# Side-chain replacements in a minibinder for a DUF1476 protein

The target is a DUF1476 domain-containing protein from Roseobacteraceae.

Target sequence: MSVLKQRKQSMETKFARDGELEFHARIRAFRSLAAWARSENGGTSADEEAFVKALIREDMRQPGDEAALAVARDHLGGLVEDARLRAKLEEFTRDARSAAMLAKAS

Starting binder: VSEEEREVNRKLLILTLKNIIEMARRAIERGDLSPEDGFEIAYEAATHHVEQLEEEYGDSPQIMSWVEELRRVRERELEKLLRFVRREIRRRRR

The predicted pose of the binder on its target:
Amino acid sequence: MSVLKQRKQSMETKFARDGELEFHARIRAFRSLAAWARSENGGTSADEEAFVKALIREDMRQPGDEAALAVARDHLGGLVEDARLRAKLEEFTRDARSAAMLAKAS
Amino acid sequence: VSEEEREVNRKLLILTLKNIIEMARRAIERGDLSPEDGFEIAYEAATHHVEQLEEEYGDSPQIMSWVEELRRVRERELEKLLRFVRREIRRRRR
């Protein structure tokens, strides 16, 4: 049927999620993911910052967890299973949202 | 497709562009991105948004009229962001 309807729904979902999710919370989740990845595989603080920038760049270009996971998989050289990466991204996203809610309440 | 549905679709595409710029500005303000990186990333994302639509629907005159409008909106919004970026660079060089 309607390709434009499917595109509209995708854009509405993306915009609503990004508009209702504080972008700061998502960046905080990416920083947590990068810190965890460095703790698992080593690397410099410059490598960690480059990974965060790559995650932000991709998220703004193409939203969704699949895009973020692809960047993470590439950064880690395939050393971490997709399921584990997804679980960590979800964990850090929940933590970042909780932290953002607590900051607003204070 | 009704004219009302067309207008909603067009407005959503424009709002997506503006949101890309606003999110970059907020990231710069919070210190999550340098002003330079924030502008570069916003430029790339806004350009991709327009190009993706053109690639998927380039044979539709209706969609191509939206692409041209989106290009104008992109230019305006990036100009606003650039002015903000220049102010931030000056402010941070004290």
């Amino acid at each position: 049927m309607s390709v434009l309807k499917q595109r509209k729904q995708s854009m509405e979902t993306k915009f609503a999620r990004d508009g209702e999710l504080e972008f700061h919370a998502r960046i905080r989740a990416f920083r947590s993911l990068a810190a965890w990845a460095r703790s698992e595989n080593g690397g410099t603080s410059a490598d960690e910052e480059a990974f965060v920038k790559a995650l932000i760049r991709e998220d703004m270009r193409q939203p969704g967890d699949e895009a973020a996971l692809a960047v993470a998989r590439d950064h880690l050289g395939g050393l971490v299973e997709d399921a584990r990466l997804r679980a960590k991204l979800e964990e850090f996203t929940r933590d970042a949202r909780s932290a953002a809610m607590l900051a607003k309440a204070s | 497709v009704s004219e009302e549905e067309r207008e909603v679709n067009r407005k959503l595409l424009i709002l997506t562009l503006k949101n890309i710029i606003e999110m970059a500005r907020r990231a710069i303000e919070r210190g999550d991105l340098s002003p330079e990186d924030g502008f570069e990333i916003a430029y790339e994302a806004a350009t991709h948004h327009v190009e993706q639509l053109e690639e998927e629907y380039g044979d539709s005159p209706q969609i191509m009229s939206w692409v041209e409008e989106l290009r104008r909106v992109r230019e305006r919004e990036l100009e606003k962001l650039l002015r903000f970026v220049r102010r931030e660079i000056r402010r941070r060089r004290r």

All structures and binding changes here are computational predictions, not measurements.

## 1. E40→W and Y57→E

The predicted change in binding for E40→W with Y57→E is a large decrease. In the binder's second helix, E40 only grazes target R57, and Y57 has no steady partner. The variant cannot be placed reliably on the target, a result these sparse contacts do not explain. The starting design remains the incumbent.

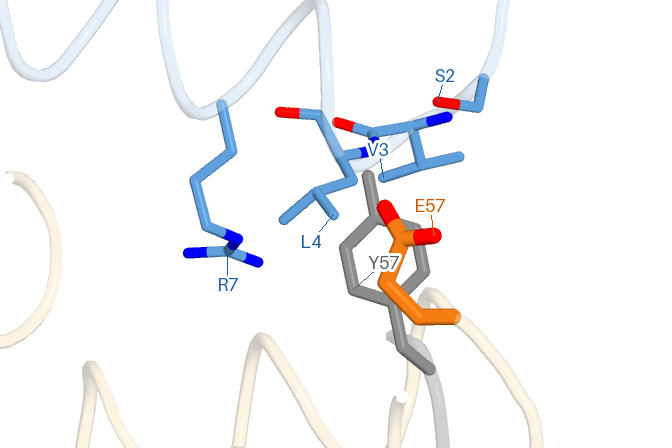
Binder Y57→E with target S2, V3, L4 and R7; the old side chain is gray, the new one orange and the target residues blue. The close-ups each come from a single predicted structure, whose polar contacts are dashed; the text follows the consensus of the predictions, so the two can differ.

## 2. E44→D and A45→M

Making E44→D and A45→M in the binder is expected to lower affinity sharply. In the incumbent's second helix, E44 forms a salt bridge with target R57, and A45 rests against target M60. No dependable arrangement emerges for the variant. Aspartate may be too short for the bridge, or methionine too large for alanine's space, and neither is kept.

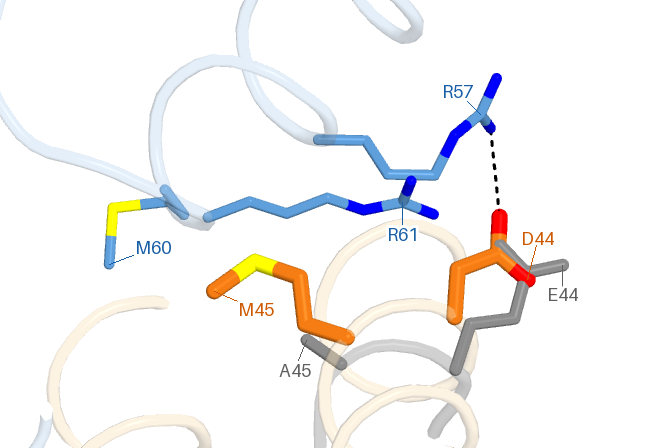
Binder E44→D and A45→M with target R57, M60 and R61.

## 3. I20→L and I41→W

The variant with I20→L and I41→W is predicted to bind far worse. Binder I20, in the first helix, brushes target M60, while I41, in the second, lies against target R57 and M60. Tryptophan could crowd this site, but the variant's placement is too uncertain to show it. The incumbent stands.

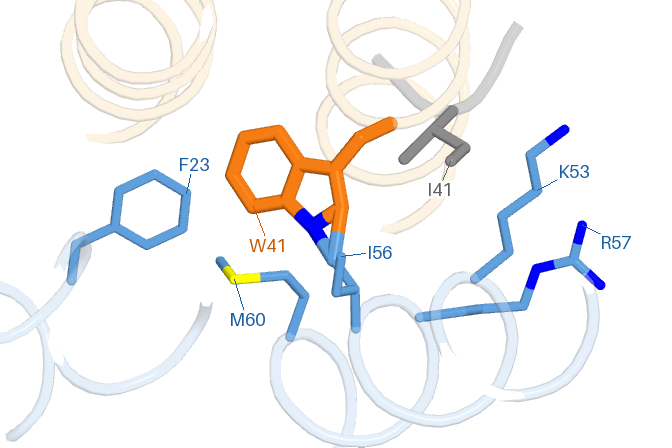
Binder I41→W with target F23, K53, I56, R57 and M60.

## 4. E40→Y and Y57→F

For E40→Y with Y57→F, the computed effect is a steep fall in binding. Phenylalanine removes only a hydroxyl from a binder residue with no steady contact, yet the model finds no convincing complex, and the pair is dropped. As in the first variant, an aromatic ring replaces the acid near target R57, which suggests that charge or size matters there.

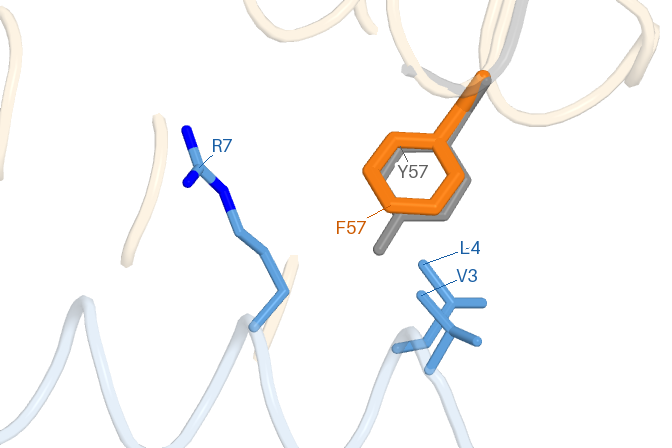
Binder Y57→F with target V3, L4 and R7, the variant superimposed on the incumbent's pose.

## 5. R30→N and Y57→Q

Together, R30→N and Y57→Q are expected to leave affinity about the same. Binder R30, in the first helix, both lies against and hydrogen-bonds to target H24; asparagine keeps only the bond. Binder Q57 just reaches target L4. The binder also shifts, bringing its L12 against target F15 and its H49 into a hydrogen bond with the backbone of target M60. These gains may offset the lost packing, but the incumbent stays.

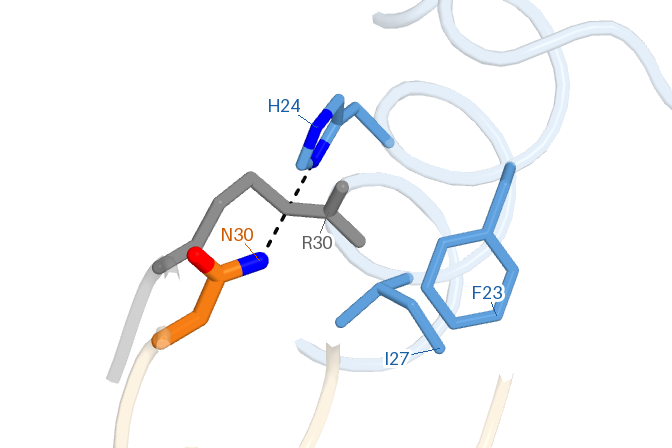
Binder R30→N with target F23, H24 and I27.

## 6. L33→E and H48→Y

The variant with L33→E and H48→Y binds much worse in the model. Binder L33, in the loop, covers target I56, and H48, in the second helix, leans on target R61. A charge beside isoleucine is plausibly costly, although the variant has no reliable geometry and the tyrosine may contribute. Both are discarded.

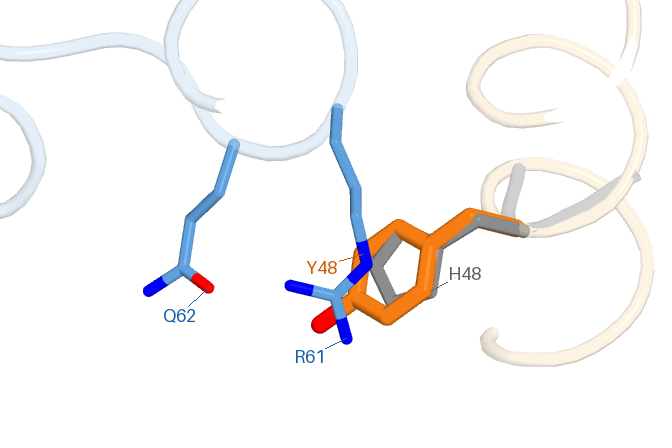
Binder H48→Y with target R61 and Q62, the variant superimposed on the incumbent's pose.

## 7. A45→K and Y57→V

The predicted result of A45→K with Y57→V is a large loss of binding. Of the two original binder residues, only A45 has a steady partner, target M60. The variant finds no well-defined position and is set aside. Both long side chains tried at binder position 45 accompany large losses, suggesting limited room, though neither is tested alone.

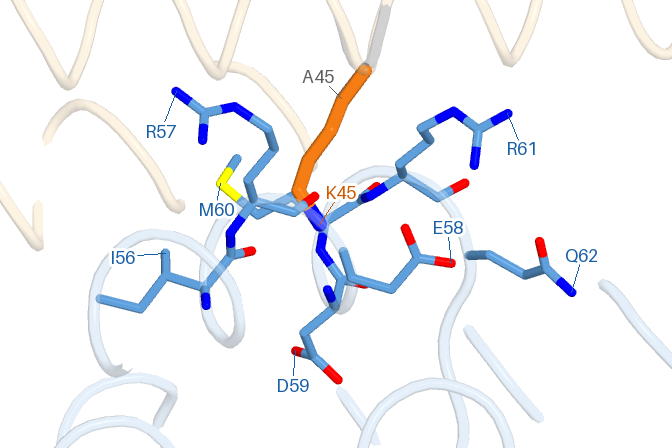
Binder A45→K with target I56 through Q62, the variant superimposed on the incumbent's pose.

## 8. I20→V, R30→K and I41→N

Introducing I20→V, R30→K and I41→N is expected to reduce affinity greatly. Valine shortens a binder side chain that scarcely reaches target M60, lysine alters the partner of target H24, and asparagine puts a polar group where I41 meets target R57 and M60. Poorer hydrophobic cover of M60 is one possible cause, but there is no trustworthy complex to inspect. None is retained.

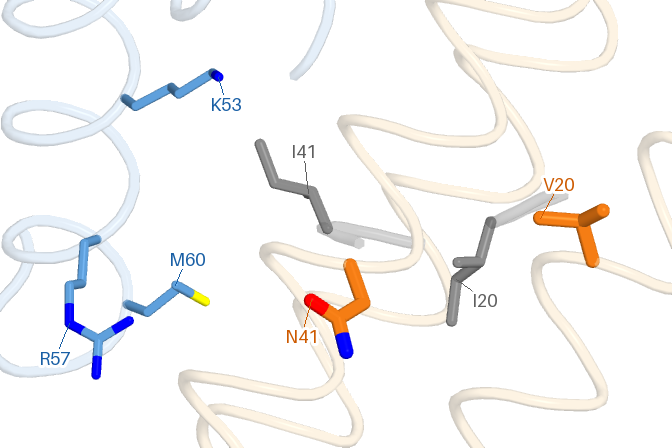
Binder I41→N and I20→V with target K53, R57 and M60.

## 9. K11→R and H49→R

The variant with K11→R and H49→R is predicted to bind the target better. Binder position 11, in the first helix, has no steady contact before or after. Position 49, in the second, goes from none to a glancing touch on target R61. These contacts do not account for the gain. The variant becomes the incumbent.

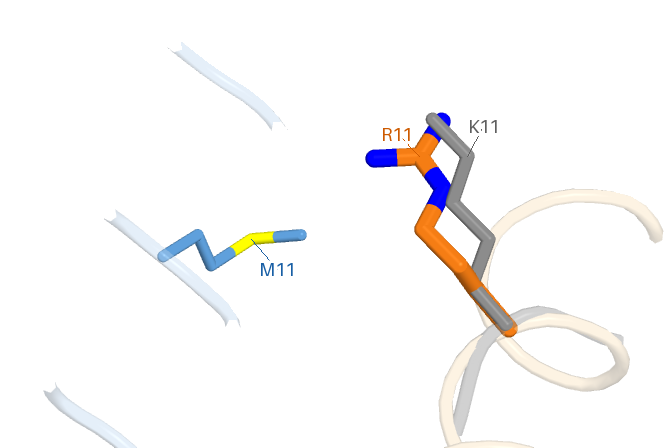
Binder K11→R with target M11, the earlier binder superimposed on the new pose.

## 10. L15→I and E40→Y

The computed change for L15→I with E40→Y is a large decrease in binding. In the new incumbent, first-helix L15 lies across target E12 and F15, and E40 forms a salt bridge with target R57. Isoleucine keeps only the E12 contact, and tyrosine has no steady partner. Binder V8 gains packing against target K8, apparently too little to compensate, and the pair is dropped.

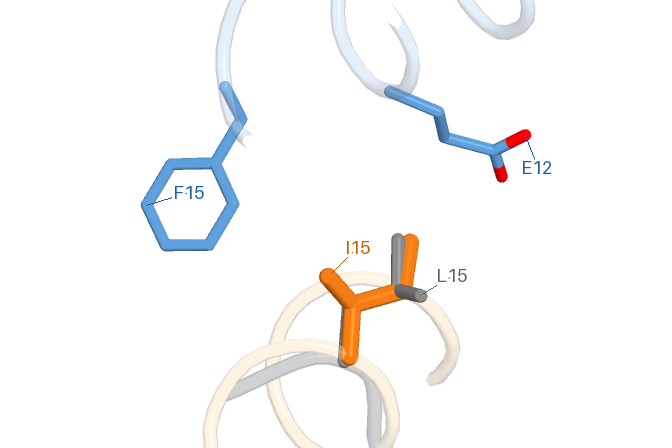
Binder L15→I with target E12 and F15, the earlier binder superimposed on the new pose.

## 11. I20→L and R26→L

Placing I20→L and R26→L in the binder is expected to raise affinity. Binder L20 settles against target M60, which isoleucine only skims. Further along the first helix, L26 preserves arginine's packing against target E20 but gives up its salt bridge. Better nonpolar contact may outweigh the lost ion pair, and both replacements are carried forward. In hindsight, I41→W is the likelier liability in variant 3.

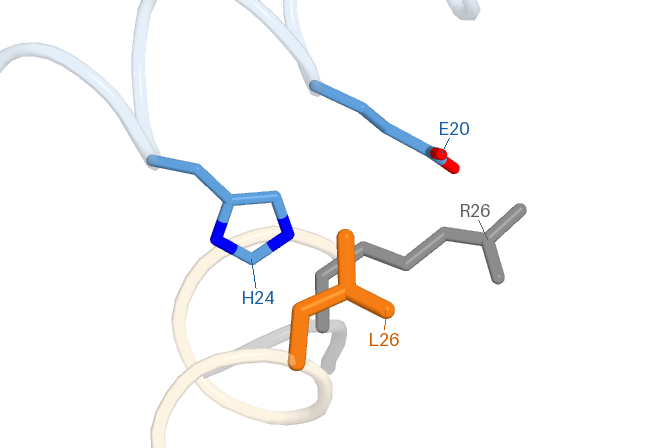
Binder R26→L with target E20 and H24.

## 12. N19→L, E22→K and D32→N

The variant with N19→L, E22→K and D32→N is modelled as binding better. Binder N19 grazes target F15 and A16, whereas leucine lies over target G19, where the absent side chain leaves room. Binder E22 holds a like charge near target E20; lysine instead packs there and forms a salt bridge. In the binder loop, N32 stays against target I27 and trades a salt bridge with target R31 for a hydrogen bond.

Elsewhere, binder L15 gains contact with target E12, and binder A24 loses contact with target M60. The charge reversal is an attractive explanation, but its share is not isolated. All three replacements join the incumbent.

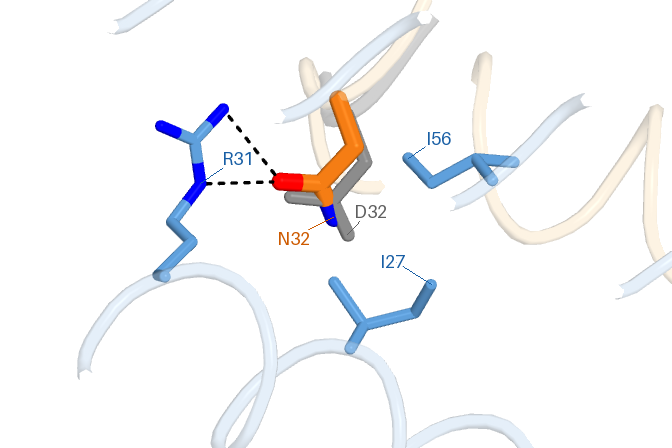
Binder D32→N with target I27, R31 and I56.

## 13. K22→A, R30→K and L33→M

For K22→A, R30→K and L33→M, the prediction is a large drop in binding. Alanine cannot keep the salt bridge to target E20. The other replacements alter binder R30, bonded to target H24, and binder L33, seated against target K53 and I56. With no credible placement for the variant, the loss cannot be apportioned. The incumbent holds.

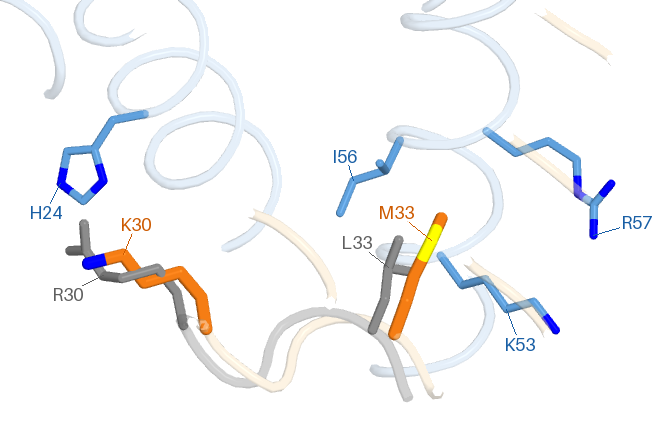
Binder L33→M and R30→K with target H24, K53, I56 and R57.

## 14. E7→D and L15→I

The replacements E7→D and L15→I are expected to leave affinity essentially intact. Shortening binder E7, in the first helix, loses its salt bridge to target K8, which therefore seems dispensable. Binder I15 keeps leucine's contacts with both target E12 and F15. This tolerance points toward E40→Y as the problem in variant 10, although the backgrounds differ. Neither replacement is adopted.

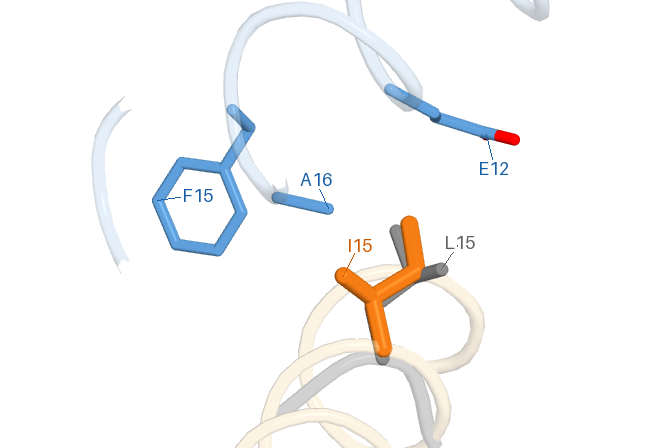
Binder L15→I with target E12, F15 and A16.

## 15. E7→Q, R11→K and L15→G

The variant with E7→Q, R11→K and L15→G is predicted to bind far worse. Glutamine loses the bridge to target K8. Binder R11 by now forms a salt bridge with target E12, which lysine hardly reaches. Glycine removes the packing against target E12 and F15 and may also loosen the helix. Given the preceding variant, positions 11 and 15 are the likelier causes. The incumbent is unchanged.

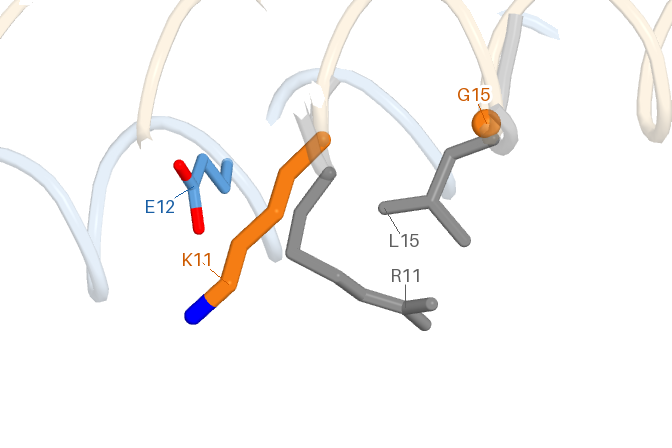
Binder R11→K and L15→G with target E12, the earlier binder superimposed on the new pose.

## 16. N9→M and M23→S

The computed change in binding for N9→M with M23→S is negligible. In the binder's first helix, position 9 has no steady partner with either residue, and S23 touches target F23 as methionine does. Binder L19 gains contact with target E20, and binder R49 hydrogen-bonds to the backbone of target M60 and R61. These additions bring no clear net benefit, and the variant is not adopted.

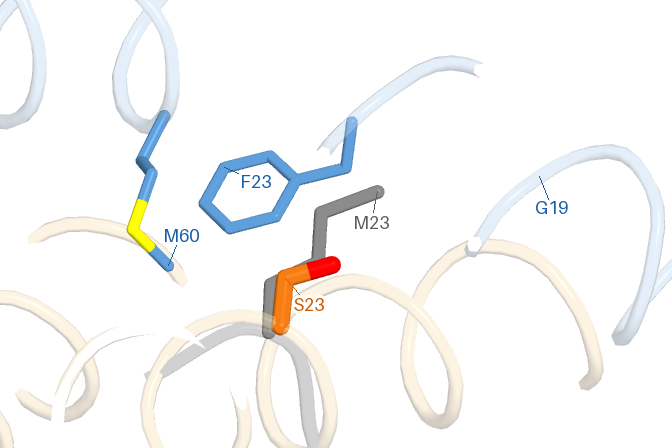
Binder M23→S with target G19, F23 and M60.

## The resulting design and what the predictions favor

The best design is variant 12, which carries K11→R, N19→L, I20→L, E22→K, R26→L, D32→N and H49→R. It is predicted to bind far better than the start, with a confidently modelled interface.

Final binder: VSEEEREVNRRLLILTLKLLIKMARLAIERGNLSPEDGFEIAYEAATHRVEQLEEEYGDSPQIMSWVEELRRVRERELEKLLRFVRREIRRRRR

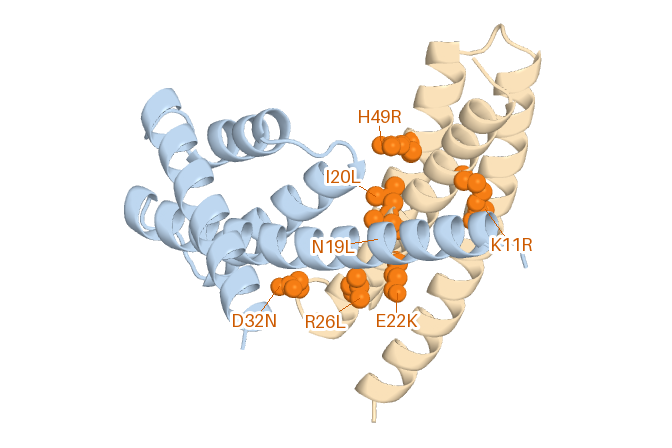
The final complex, with the target pale blue, the binder pale orange and side chains that differ from the start as orange spheres.

Along the binder's first helix, the predictions favor nonpolar packing flanked by complementary charges. Leucine or isoleucine at 15 covers target E12 and F15, while leucines at 19, 20 and 26 meet target G19, M60 and E20, respectively. Binder R11 and K22 pair with target E12 and E20. Binder M23 and A27 meet target F23, and binder R30 bonds to target H24. Serine at 23 and asparagine at 30 appear tolerable.

In the loop and second helix, they favor binder N32 beside target I27 and R31, hydrophobic L33 against target I56, and I41 with a small A45 against target M60. Binder D37 pairs with target K53, binder E40 and E44 pair with target R57, and binder H48 rests on target R61.

The predictions argue against binder glycine at 15, an acid or alanine at 22, lysine at 30, glutamate or methionine at 33, aromatics at 40, tryptophan or asparagine at 41, and long side chains at 45. Because every variant combines replacements, each of these single-position preferences remains an inference.